# Substitutions in a nanobody designed against ribosomal protein uL29

The target was the bacterial large ribosomal subunit protein uL29.

Target sequence: MKPLNADQLRRMSLAELQKELDNLRNEQYRARVQKTIGQLKDTDSMRQIRRNIARITTIINEKRREANL

Starting nanobody (VHH), numbered sequentially along the chain: QVQLVESGGGSVQAGGSLRLSCAASGYTSSIDIMGWFRQAPGKEREGVAALNWDDGSTYYADSVKGRFTVSLDNAKNTVYLQMNSLKPEDTALYYCAAKLTFSSDPLDPDPMLYWGQGTQVTVSA

This is the structural model for those sequences.
């Protein structure tokens, strides 16, 4: 899984960021299910999903603060 | 932002071939999956073929395996769909789409973030 670049994320709209966050949350759910049934092959993908969710959430919060100025 | 522009659609008789192109522009370095989707009249949009931008892995719908080939030209940021042995059932509006994040199903249209405008492919019996 590719780490998302913060500069690219900052160029995205709030709507695009929210869709990516929703996509990552769905993938996180699927990975948790796969781990529970012992079928998760690459545990590093769960770490990268978590890190990308954090990166996107940070940028969403930055954009919301800027819009409220 | 990523912009996608399809080309290469047209009309062809059954058994013929077409090659679709999808040129990506903008901030393309973050693309993870890019692929082709189609929608026939009265049907839902479905995944046809997709390519992982990083490792070049390809994915195909069962209905097109052996007939269609997806490929990437990194220098041009362009994904191609070579369609051979075309059937009337392949008639549809073909869309190029891309997303930035990992997906367990590269042919699922729901997580796609960027879409082209579509190019029509018509296959006559």
């Amino acid at each position: 899984m590719k780490p998302l670049n913060a500069d690219q994320l900052r160029r995205m709209s709030l709507a695009e960021l929210q869709k990516e966050l929703d996509n990552l949350r769905n993938e996180q759910y699927r990975a948790r299910v796969q781990k529970t049934i012992g079928q998760l092959k690459d545990t590093d993908s769960m770490r990268q999903i978590r890190r990308n969710i954090a990166r996107i959430t940070t940028i969403i919060n930055e954009k919301r603060r800027e819009a409220n100025l | 932002q990523v912009q996608l522009v399809e080309s290469g659609g047209g009309s062809v008789q059954a058994g013929g071939s077409l090659r679709l192109s999808c040129a990506a522009s903008g901030y393309t370095s973050s693309i993870d999956i890019m692929g082709w989707f189609r929608q026939a009249p009265g049907k839902e949009r479905e995944g046809v073929a997709a390519l992982n931008w990083d490792d070049g892995s390809t994915y195909y719908a069962d209905s097109v395996k052996g007939r269609f080939t997806v490929s990437l030209d990194n220098a041009k940021n362009t994904v191609y769909l070579q369609m051979n042995s075309l059937k009337p059932e392949d008639t549809a509006l073909y869309y190029c789409a891309a997303k930035l994040t990992f997906s367990s199903d590269p042919l699922d249209p729901d997580p796609m973030l960027y879409w082209g405008q579509g190019t029509q492919v018509t296959v006559s019996a």

All structures and outcomes described here were computed rather than measured, with effects on binding inferred from how the predicted complexes scored.

## Y27F/L113F

The Y27F/L113F variant ranked worse than the starting design. It removed the hydroxyl from binder Tyr27 in CDR1 and replaced Leu113 in CDR3 with a larger aromatic residue. Neither sequence could be placed on the target with confidence, so no reliable contacts were available to explain the difference. The starting sequence remained the working design.

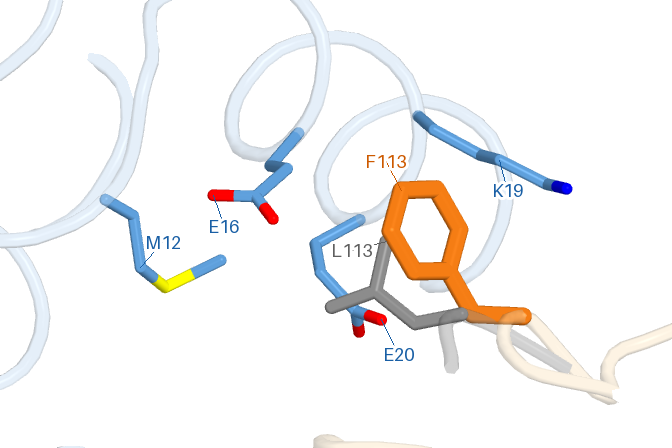
L113F is shown near target Met12, Glu16, Lys19 and Glu20, with the old side chain in gray, the new one in orange and target residues in blue. Dashes in these pictures mark polar contacts in a single prediction; the description keeps to bonds found in a majority of the models.

## I31F/D105Q

Predicted affinity was higher with I31F in CDR1 and D105Q in CDR3. The previously uncertain complex now had a defined arrangement, in which binder Phe31 grazed target Lys2 and binder Gln105 rested against target Arg30. Charge offered no obvious explanation, since the original aspartate would have been the more natural partner for an arginine. The individual contributions could not be separated, and both substitutions entered the working design.

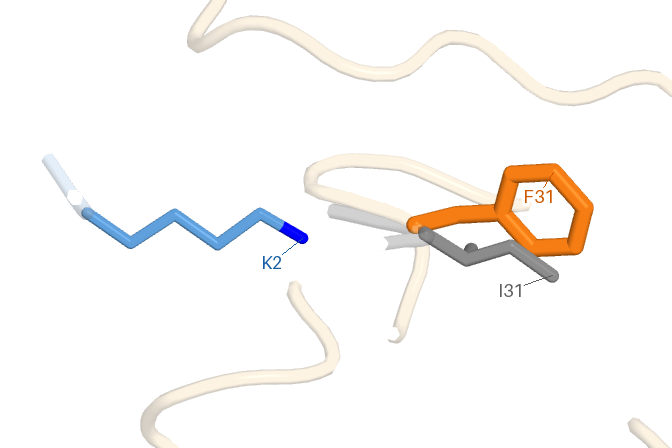
I31F is shown beside target Lys2.

## D32E/D110N

The variant carrying D32E and D110N was superior by the score. In CDR1, binder Glu32 made the same marginal contact with target Met1 and Lys2 as the shorter aspartate had. In CDR3, Asn110 removed a negative charge while preserving the hydrogen bond from the binder backbone to target Lys19.

Elsewhere, binder Asp54 in CDR2 gained a hydrogen bond to the backbone of target Met1, and the backbone of binder Ser30 lost one to target Lys2. This small exchange did not clearly account for the improvement. Both substitutions were carried forward.

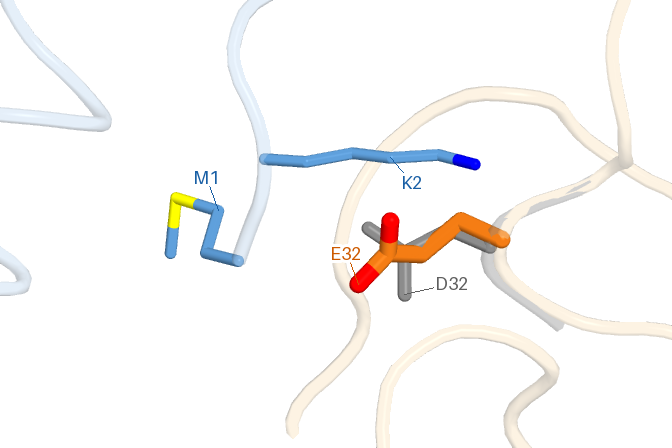
D32E is shown with target Met1 and Lys2.

## L100Q

L100Q, a single substitution in CDR3, ranked better than the working design. Binder Leu100 had lain against target Gln8 and Met12, whereas the glutamine lay against Met12 and Glu20. The backbone hydrogen bond from this position to Glu20 persisted, and the neighboring binder Thr101 formed a backbone hydrogen bond to the same glutamate. The bond between binder Asp54 and target Met1 disappeared.

Glutamine has enough aliphatic length to cover part of a methionine while presenting a polar end, which may have helped the loop settle against Glu20. Gln100 was adopted.

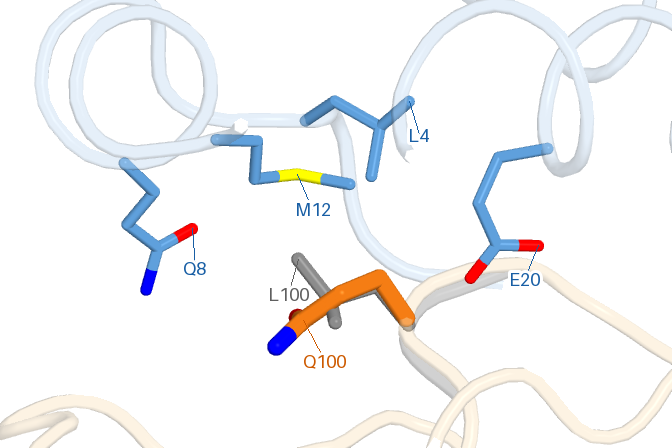
L100Q is shown among target Leu4, Gln8, Met12 and Glu20.

## T101S/L113R

Combining T101S and L113R, both in CDR3, gave a far lower predicted affinity. In the working design, binder Thr101 hydrogen-bonded to target Glu20 through both backbone and side chain, and it made close contact with target Leu4, Glu20 and Leu24. Binder Leu113 covered target Glu16, Lys19 and Glu20. The variant could no longer be positioned reliably.

Serine retained the hydroxyl but lacked the methyl group that probably suited the nearby leucines. Arginine might have paired with the glutamates, but it also introduced a long, charged side chain near Lys19. Either substitution could have been responsible, and neither was kept.

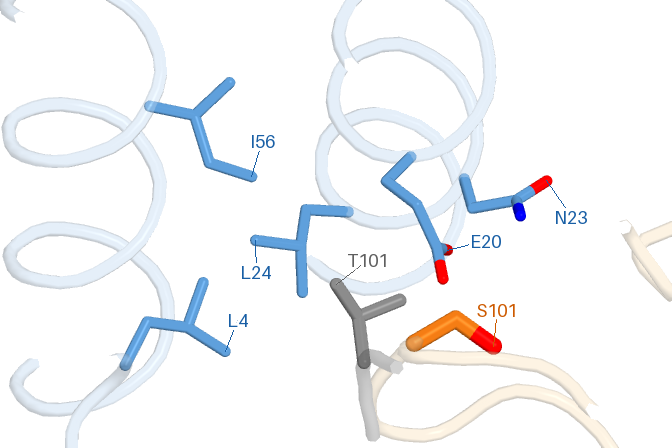
T101S is shown with target Leu4, Glu20, Asn23, Leu24 and Ile56, with the variant overlaid on the earlier design's pose.

## S29Q/Q100F

With S29Q in CDR1 and Q100F in CDR3, predicted affinity was higher. Binder Ser29 had contacted only target Gln8. The longer Gln29 extended along target Lys2, Leu4, Asn5 and Gln8, hydrogen-bonding to the backbone of Pro3 and Asn5 while its own backbone bonded to Gln8. An amide can both donate and accept hydrogen bonds, which suits the exposed peptide groups of this N-terminal loop.

Binder Phe100 lay against target Gln8 and Met12 and kept the backbone bond to Glu20. Binder Thr28 gained a backbone bond to Gln8 and contact with target Arg11, and the backbone of binder Ser30 again bonded to target Lys2. These gains apparently outweighed the loss of binder Lys99's salt bridge with target Glu20 and its contact with Asn23. The pair was incorporated into the working design.

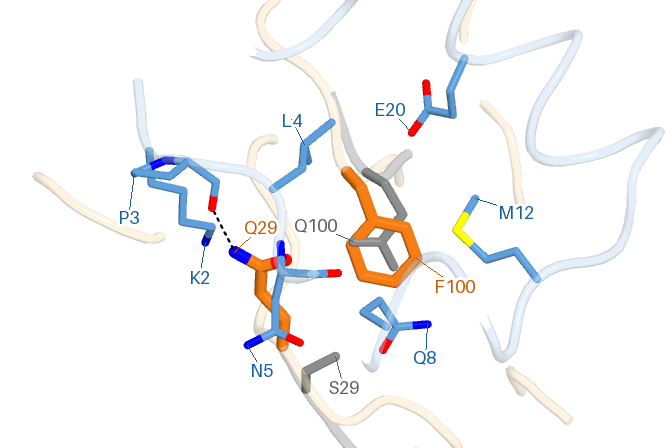
S29Q and Q100F are shown with target Lys2, Pro3, Leu4, Asn5, Gln8, Met12 and Glu20.

## F100S

F100S alone ranked far worse. Binder Ser100 kept the backbone hydrogen bond to target Glu20 and sat against that residue, but it no longer reached target Gln8 or Met12. In CDR1, binder Thr28 lost its hydrogen bonds to Gln8 and its contact with target Arg11.

Binder Tyr27 now met Arg11, the Lys99 salt bridge to target Glu20 returned, and binder Gln105 moved against target Arg30, but these did not compensate. A side chain large enough to cover Met12 therefore appeared important at position 100, perhaps also for seating CDR1. Phe100 was retained.

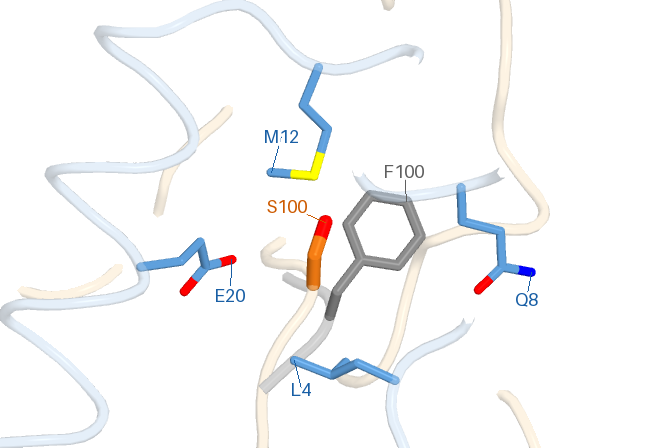
F100S is shown with target Leu4, Gln8, Met12 and Glu20.

## T101F/Q105D

The CDR3 pair T101F/Q105D was far inferior by the score. Binder Phe101 spread across target Met1, Leu4, Glu20, Leu24, Asn52 and Ile56, but it lost both the side-chain and backbone hydrogen bonds that threonine had made to Glu20. Binder Gln105 had only brushed target Glu27 and Arg30, and Asp105 made no consistent contact.

Binder Thr28 and Gln29 also lost hydrogen bonds to target Gln8, and Thr28 left Arg11. The ring may have gained nonpolar contact at the expense of polar anchoring, although the effect of Asp105 was not isolated. The working design was unchanged.

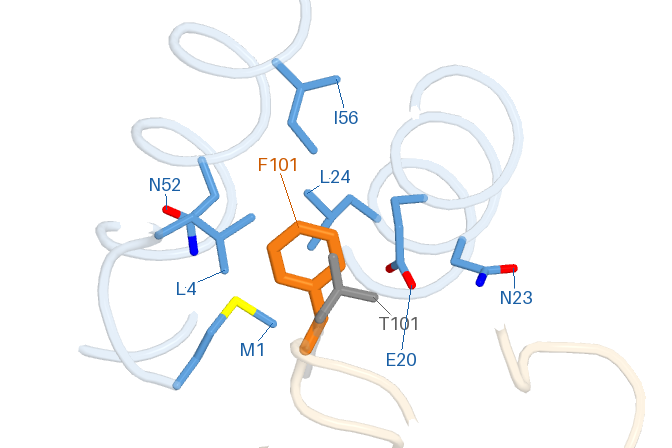
T101F is shown among target Met1, Leu4, Glu20, Asn23, Leu24, Asn52 and Ile56.

## Y27I

Y27I left predicted affinity essentially unchanged. Tyrosine and isoleucine at this CDR1 position each made only glancing contact with target Gln8, suggesting that the ring and hydroxyl contributed little to the interface. The working design kept Tyr27.

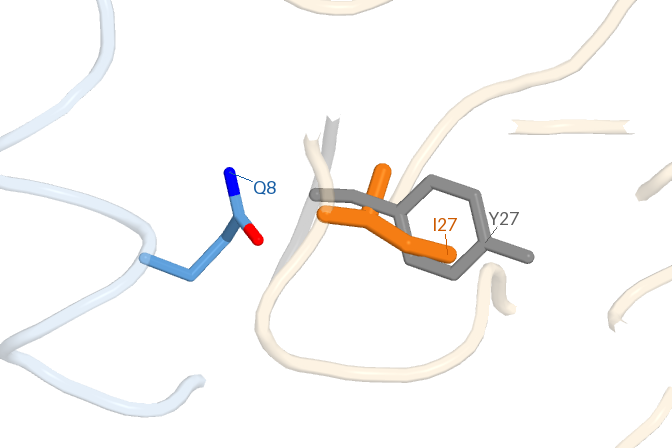
Y27I is shown beside target Gln8.

## T28K

The T28K variant ranked about level with the working design. Binder Lys28 in CDR1 preserved the backbone hydrogen bond to target Gln8 and lay along Gln8 and Arg11. It lacked the threonine's side-chain bond to Gln8 and brought a positive charge close to the arginine. The added contact may have offset these drawbacks, or the backbone bond may simply have mattered more than the side chain. The substitution was not adopted.

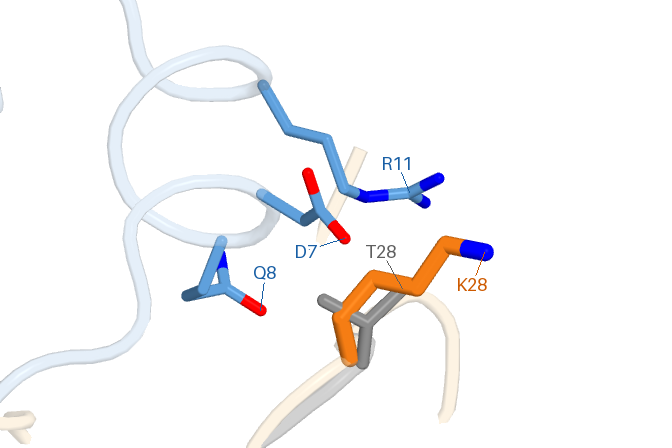
T28K is shown with target Asp7, Gln8 and Arg11.

## F100M/F102P

Predicted affinity was far lower for F100M/F102P in CDR3. Binder Met100 retained contact with target Met12 and the backbone bond to Glu20 but did not reach Gln8. Binder Phe102 had spanned target Met1 and Glu27, whereas Pro102 touched only Met1. Proline also restricts the backbone and may have altered the loop's shape.

In CDR1, Thr28 lost its bonds to target Gln8 and Gln29 withdrew from target Lys2, although Ser30 gained a bond to Gln8. The decline could not be assigned to one substitution, and both phenylalanines were kept.

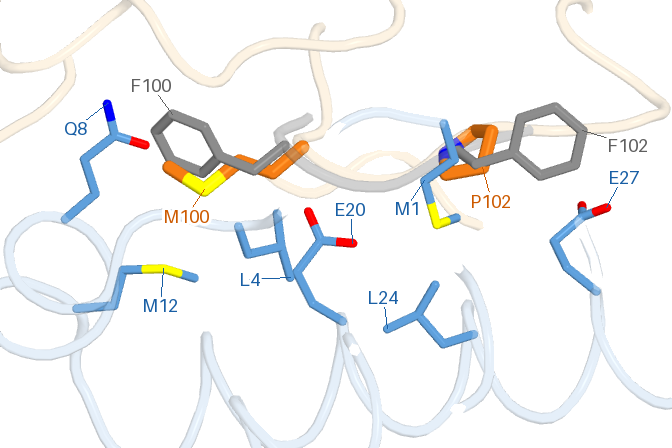
F100M and F102P are shown with target Met1, Leu4, Gln8, Met12, Glu20, Leu24 and Glu27.

## F102Q/Y114I

F102Q together with Y114I, both in CDR3, ranked far worse. The substitutions removed the ring of binder Phe102 from target Met1 and Glu27, along with binder Tyr114, which had rested on target Glu16 and hydrogen-bonded to it. Isoleucine has no side-chain group capable of that bond.

No dependable arrangement was predicted for the variant. The two aromatic residues may have secured opposite ends of the contacted helix, but their separate importance was unresolved. The pair was discarded.

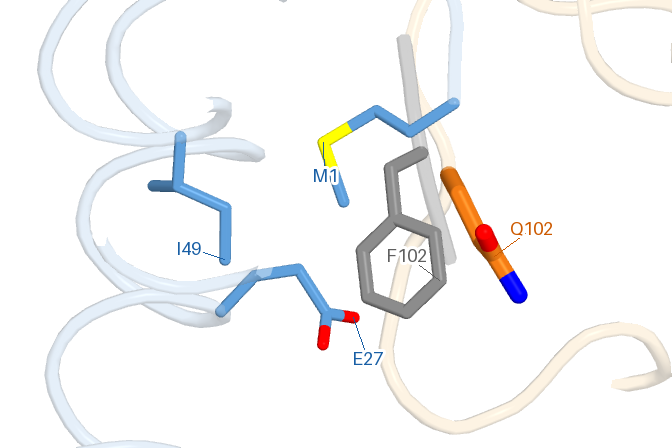
F102Q is shown near target Met1, Glu27 and Ile49, with the variant superimposed on the earlier design's pose.

## T101Y/N110Y

Introducing tyrosines into CDR3 through T101Y/N110Y made the design far inferior by the score. Binder Tyr101 contacted target Met1, Glu20, Asn23, Leu24 and Glu27 and bonded to the backbone of Asn23. However, the threonine's hydrogen bonds to Glu20 were lost, as was the backbone bond from binder Phe100. Binder Tyr110 kept the backbone bond to target Lys19.

Binder Phe102 left target Glu27, and binder Tyr114 lost its bond to target Glu16. New interactions of binder Glu32 with target Lys2 and of binder Ser103 with target Glu27 were insufficient. The pattern suggested that a bulky residue at 101 displaced the loop. Neither substitution was carried forward.

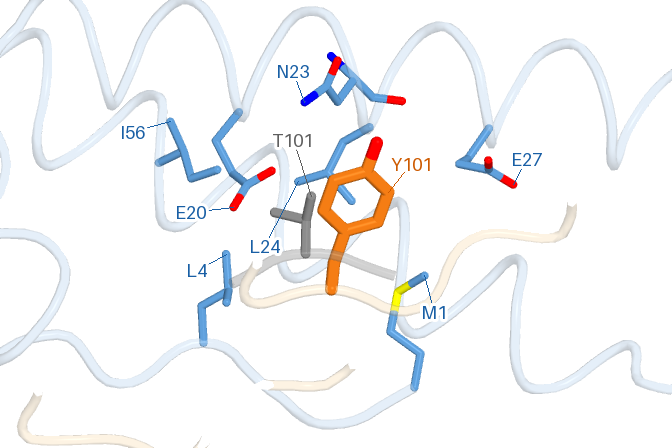
T101Y is shown among target Met1, Leu4, Glu20, Asn23, Leu24, Glu27 and Ile56.

## G26D/T101Y

G26D/T101Y had a far lower predicted affinity than the working design. Binder position 26 in CDR1 only skirted target Arg11 as either glycine or aspartate, and no salt bridge formed. Binder Tyr101 lay against target Met1, Glu20 and Leu24, again without the hydrogen bonds to Glu20.

Binder Glu32 and Pro111 gained contact with target Lys2 and Asn23, respectively. Meanwhile, binder Gln29 lost its contact with Lys2 and its bond to target Gln8, and binder Ser30 lost its side-chain bond to Lys2. The recurrence with a different partner substitution pointed toward Tyr101 as a liability. The variant was set aside.

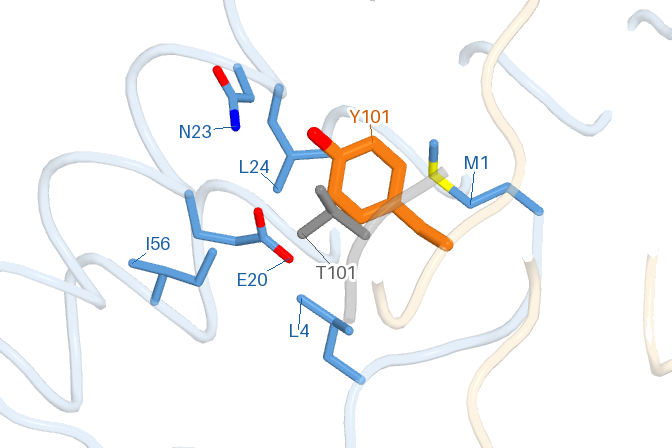
T101Y is shown with target Met1, Leu4, Glu20, Asn23, Leu24 and Ile56.

## Q29S/E32Y

The CDR1 variant Q29S/E32Y ranked worse. Binder Ser29 remained against target Gln8 and kept the backbone bond to it, but gave up the glutamine's interactions with target Lys2, Pro3, Leu4 and Asn5. Binder Tyr32 only grazed target Met1, which Glu32 had contacted more fully.

The backbone bonds from binder Ser30 and Phe31 to target Lys2 also disappeared, while binder Lys99 regained its interactions with target Glu20 and Asn23. These changes were consistent with Gln29 holding the target's N-terminal loop against CDR1, though Tyr32 may have contributed to the decline. Gln29 and Glu32 were retained.

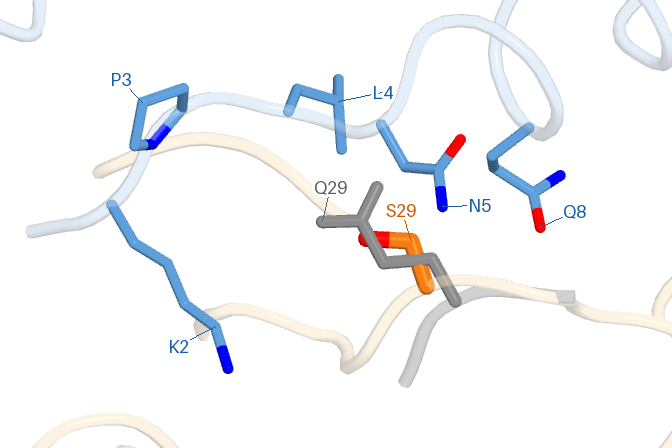
Q29S is shown beside target Lys2, Pro3, Leu4, Asn5 and Gln8.

## S30Y/T101Y

By the score, S30Y/T101Y was far inferior to the working design. Binder Ser30 in CDR1 had bonded to target Lys2 through its backbone and hydroxyl, and binder Thr101 in CDR3 had done likewise with target Glu20. With tyrosine at both positions, the placement of the nanobody became uncertain. Replacing compact hydrogen-bonding residues with large rings plausibly disturbed both sites, but Tyr30 could not be judged independently. Neither substitution was kept.

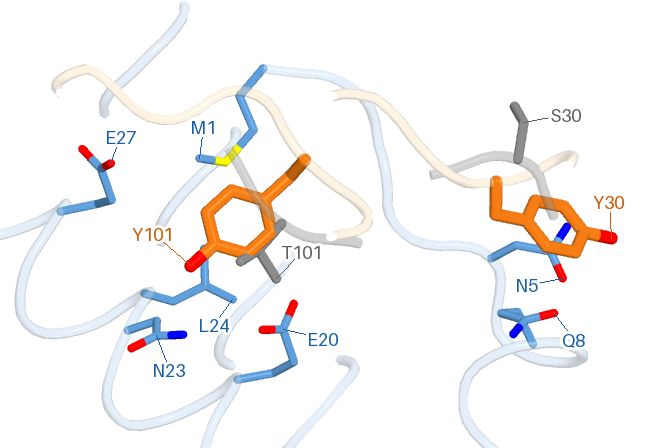
T101Y and S30Y are shown with target Met1, Asn5, Gln8, Glu20, Asn23, Leu24 and Glu27.

## Q29D/F100L

Q29D in CDR1 combined with F100L in CDR3 ranked far worse. Binder Asp29 made only faint contact with target Lys2, Asn5 and Gln8 and formed none of the glutamine's hydrogen bonds. Aspartate is shorter and its charged side chain cannot donate a hydrogen bond, which probably made it a poor match for the target backbone.

Binder Leu100 kept contact with target Met12 and the backbone bond to Glu20 but lost Gln8. Binder Thr28 lost its backbone bond to Gln8 and its contact with target Arg11, and binder Phe31 lost its bond to target Lys2. Contact between binder Tyr27 and Gln8 and a restored salt bridge from binder Lys99 to Glu20 did not make up the deficit. The working design stayed as it was.

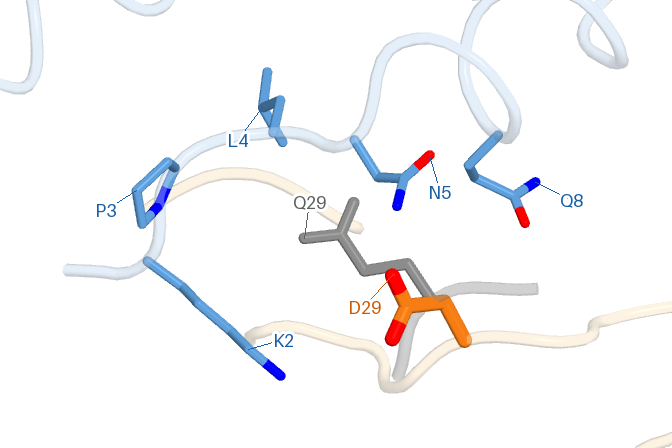
Q29D is shown with target Lys2, Pro3, Leu4, Asn5 and Gln8.

## T28S/L113Q

Predicted affinity was lower with T28S in CDR1 and L113Q in CDR3. Binder Ser28 preserved the threonine's interactions with target Gln8 and Arg11 and added a bond to the Gln8 backbone. Binder Gln113 covered target Glu16, Lys19 and Glu20 as leucine had, and also bonded to the Glu16 backbone. Binder Pro111 gained contact with target Asn23.

The contacts did not explain the decline. One possibility was that leucine better suited the aliphatic portions of these charged side chains. The variant was not adopted.

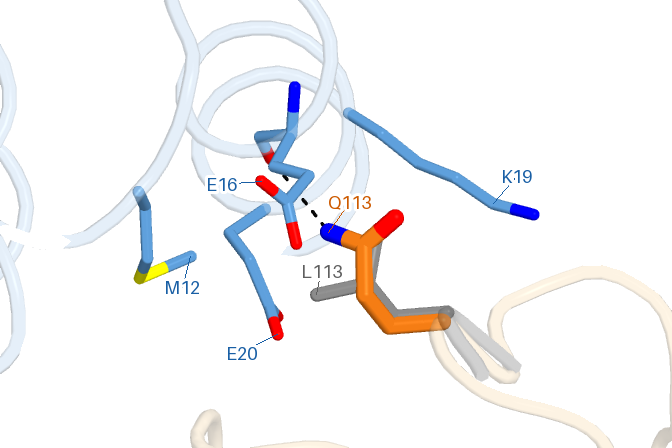
L113Q is shown with target Met12, Glu16, Lys19 and Glu20.

## Final design and the preferences of uL29

The best design overall was the one obtained with S29Q/Q100F, and it differed from the starting nanobody by S29Q/I31F/D32E/L100F/D105Q/D110N. It ranked far better than the start, and its interface was predicted with confidence.

Final sequence: QVQLVESGGGSVQAGGSLRLSCAASGYTQSFEIMGWFRQAPGKEREGVAALNWDDGSTYYADSVKGRFTVSLDNAKNTVYLQMNSLKPEDTALYYCAAKFTFSSQPLDPNPMLYWGQGTQVTVSA

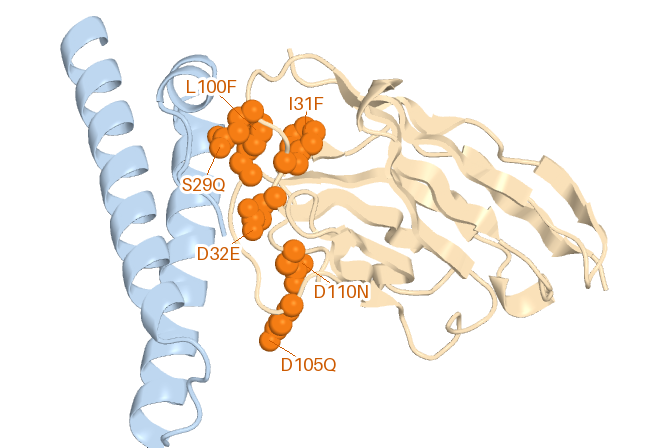
The whole final complex is shown with the target in pale blue, the binder in pale orange and the side chains that differ from the start as orange spheres.

Along the target's N-terminal segment, the predictions favored a close network of hydrogen bonds from CDR1. Binder Gln29 supplied an amide long enough to reach the backbone of target Pro3 and Asn5. Binder Thr28 held target Gln8, binder Ser30 and Phe31 bonded to target Lys2, and binder Glu32 rested on target Met1. Asp54 in CDR2 added a salt bridge to Lys2. Binder positions 27 and 28 each tolerated a quite different side chain.

Along the helix carrying target Glu16 to Glu27, the predictions favored a substantial side chain at binder position 100 to cover target Met12, with phenylalanine also reaching Gln8. The compact Thr101 was favored beside it, bonding to target Glu20 while touching Leu24. Binder Phe102 against target Met1 and Glu27, Leu113 across target Glu16, Lys19 and Glu20, and Tyr114 bonded to Glu16 supplied further packing. Binder Ser104, Asn110 and Pro111 added hydrogen bonds to target Glu27, Lys19 and Asn23, respectively.

The predictions disfavored serine at binder position 100. They also disfavored variants with aromatic residues at 101, shorter residues at 29, or replacements for Phe102, Leu113 or Tyr114, although that evidence came from paired substitutions. Broader contact or additional hydrogen bonds did not by themselves raise predicted affinity, and the favored design kept its bonds to target Gln8, Glu20 and the N-terminal backbone together.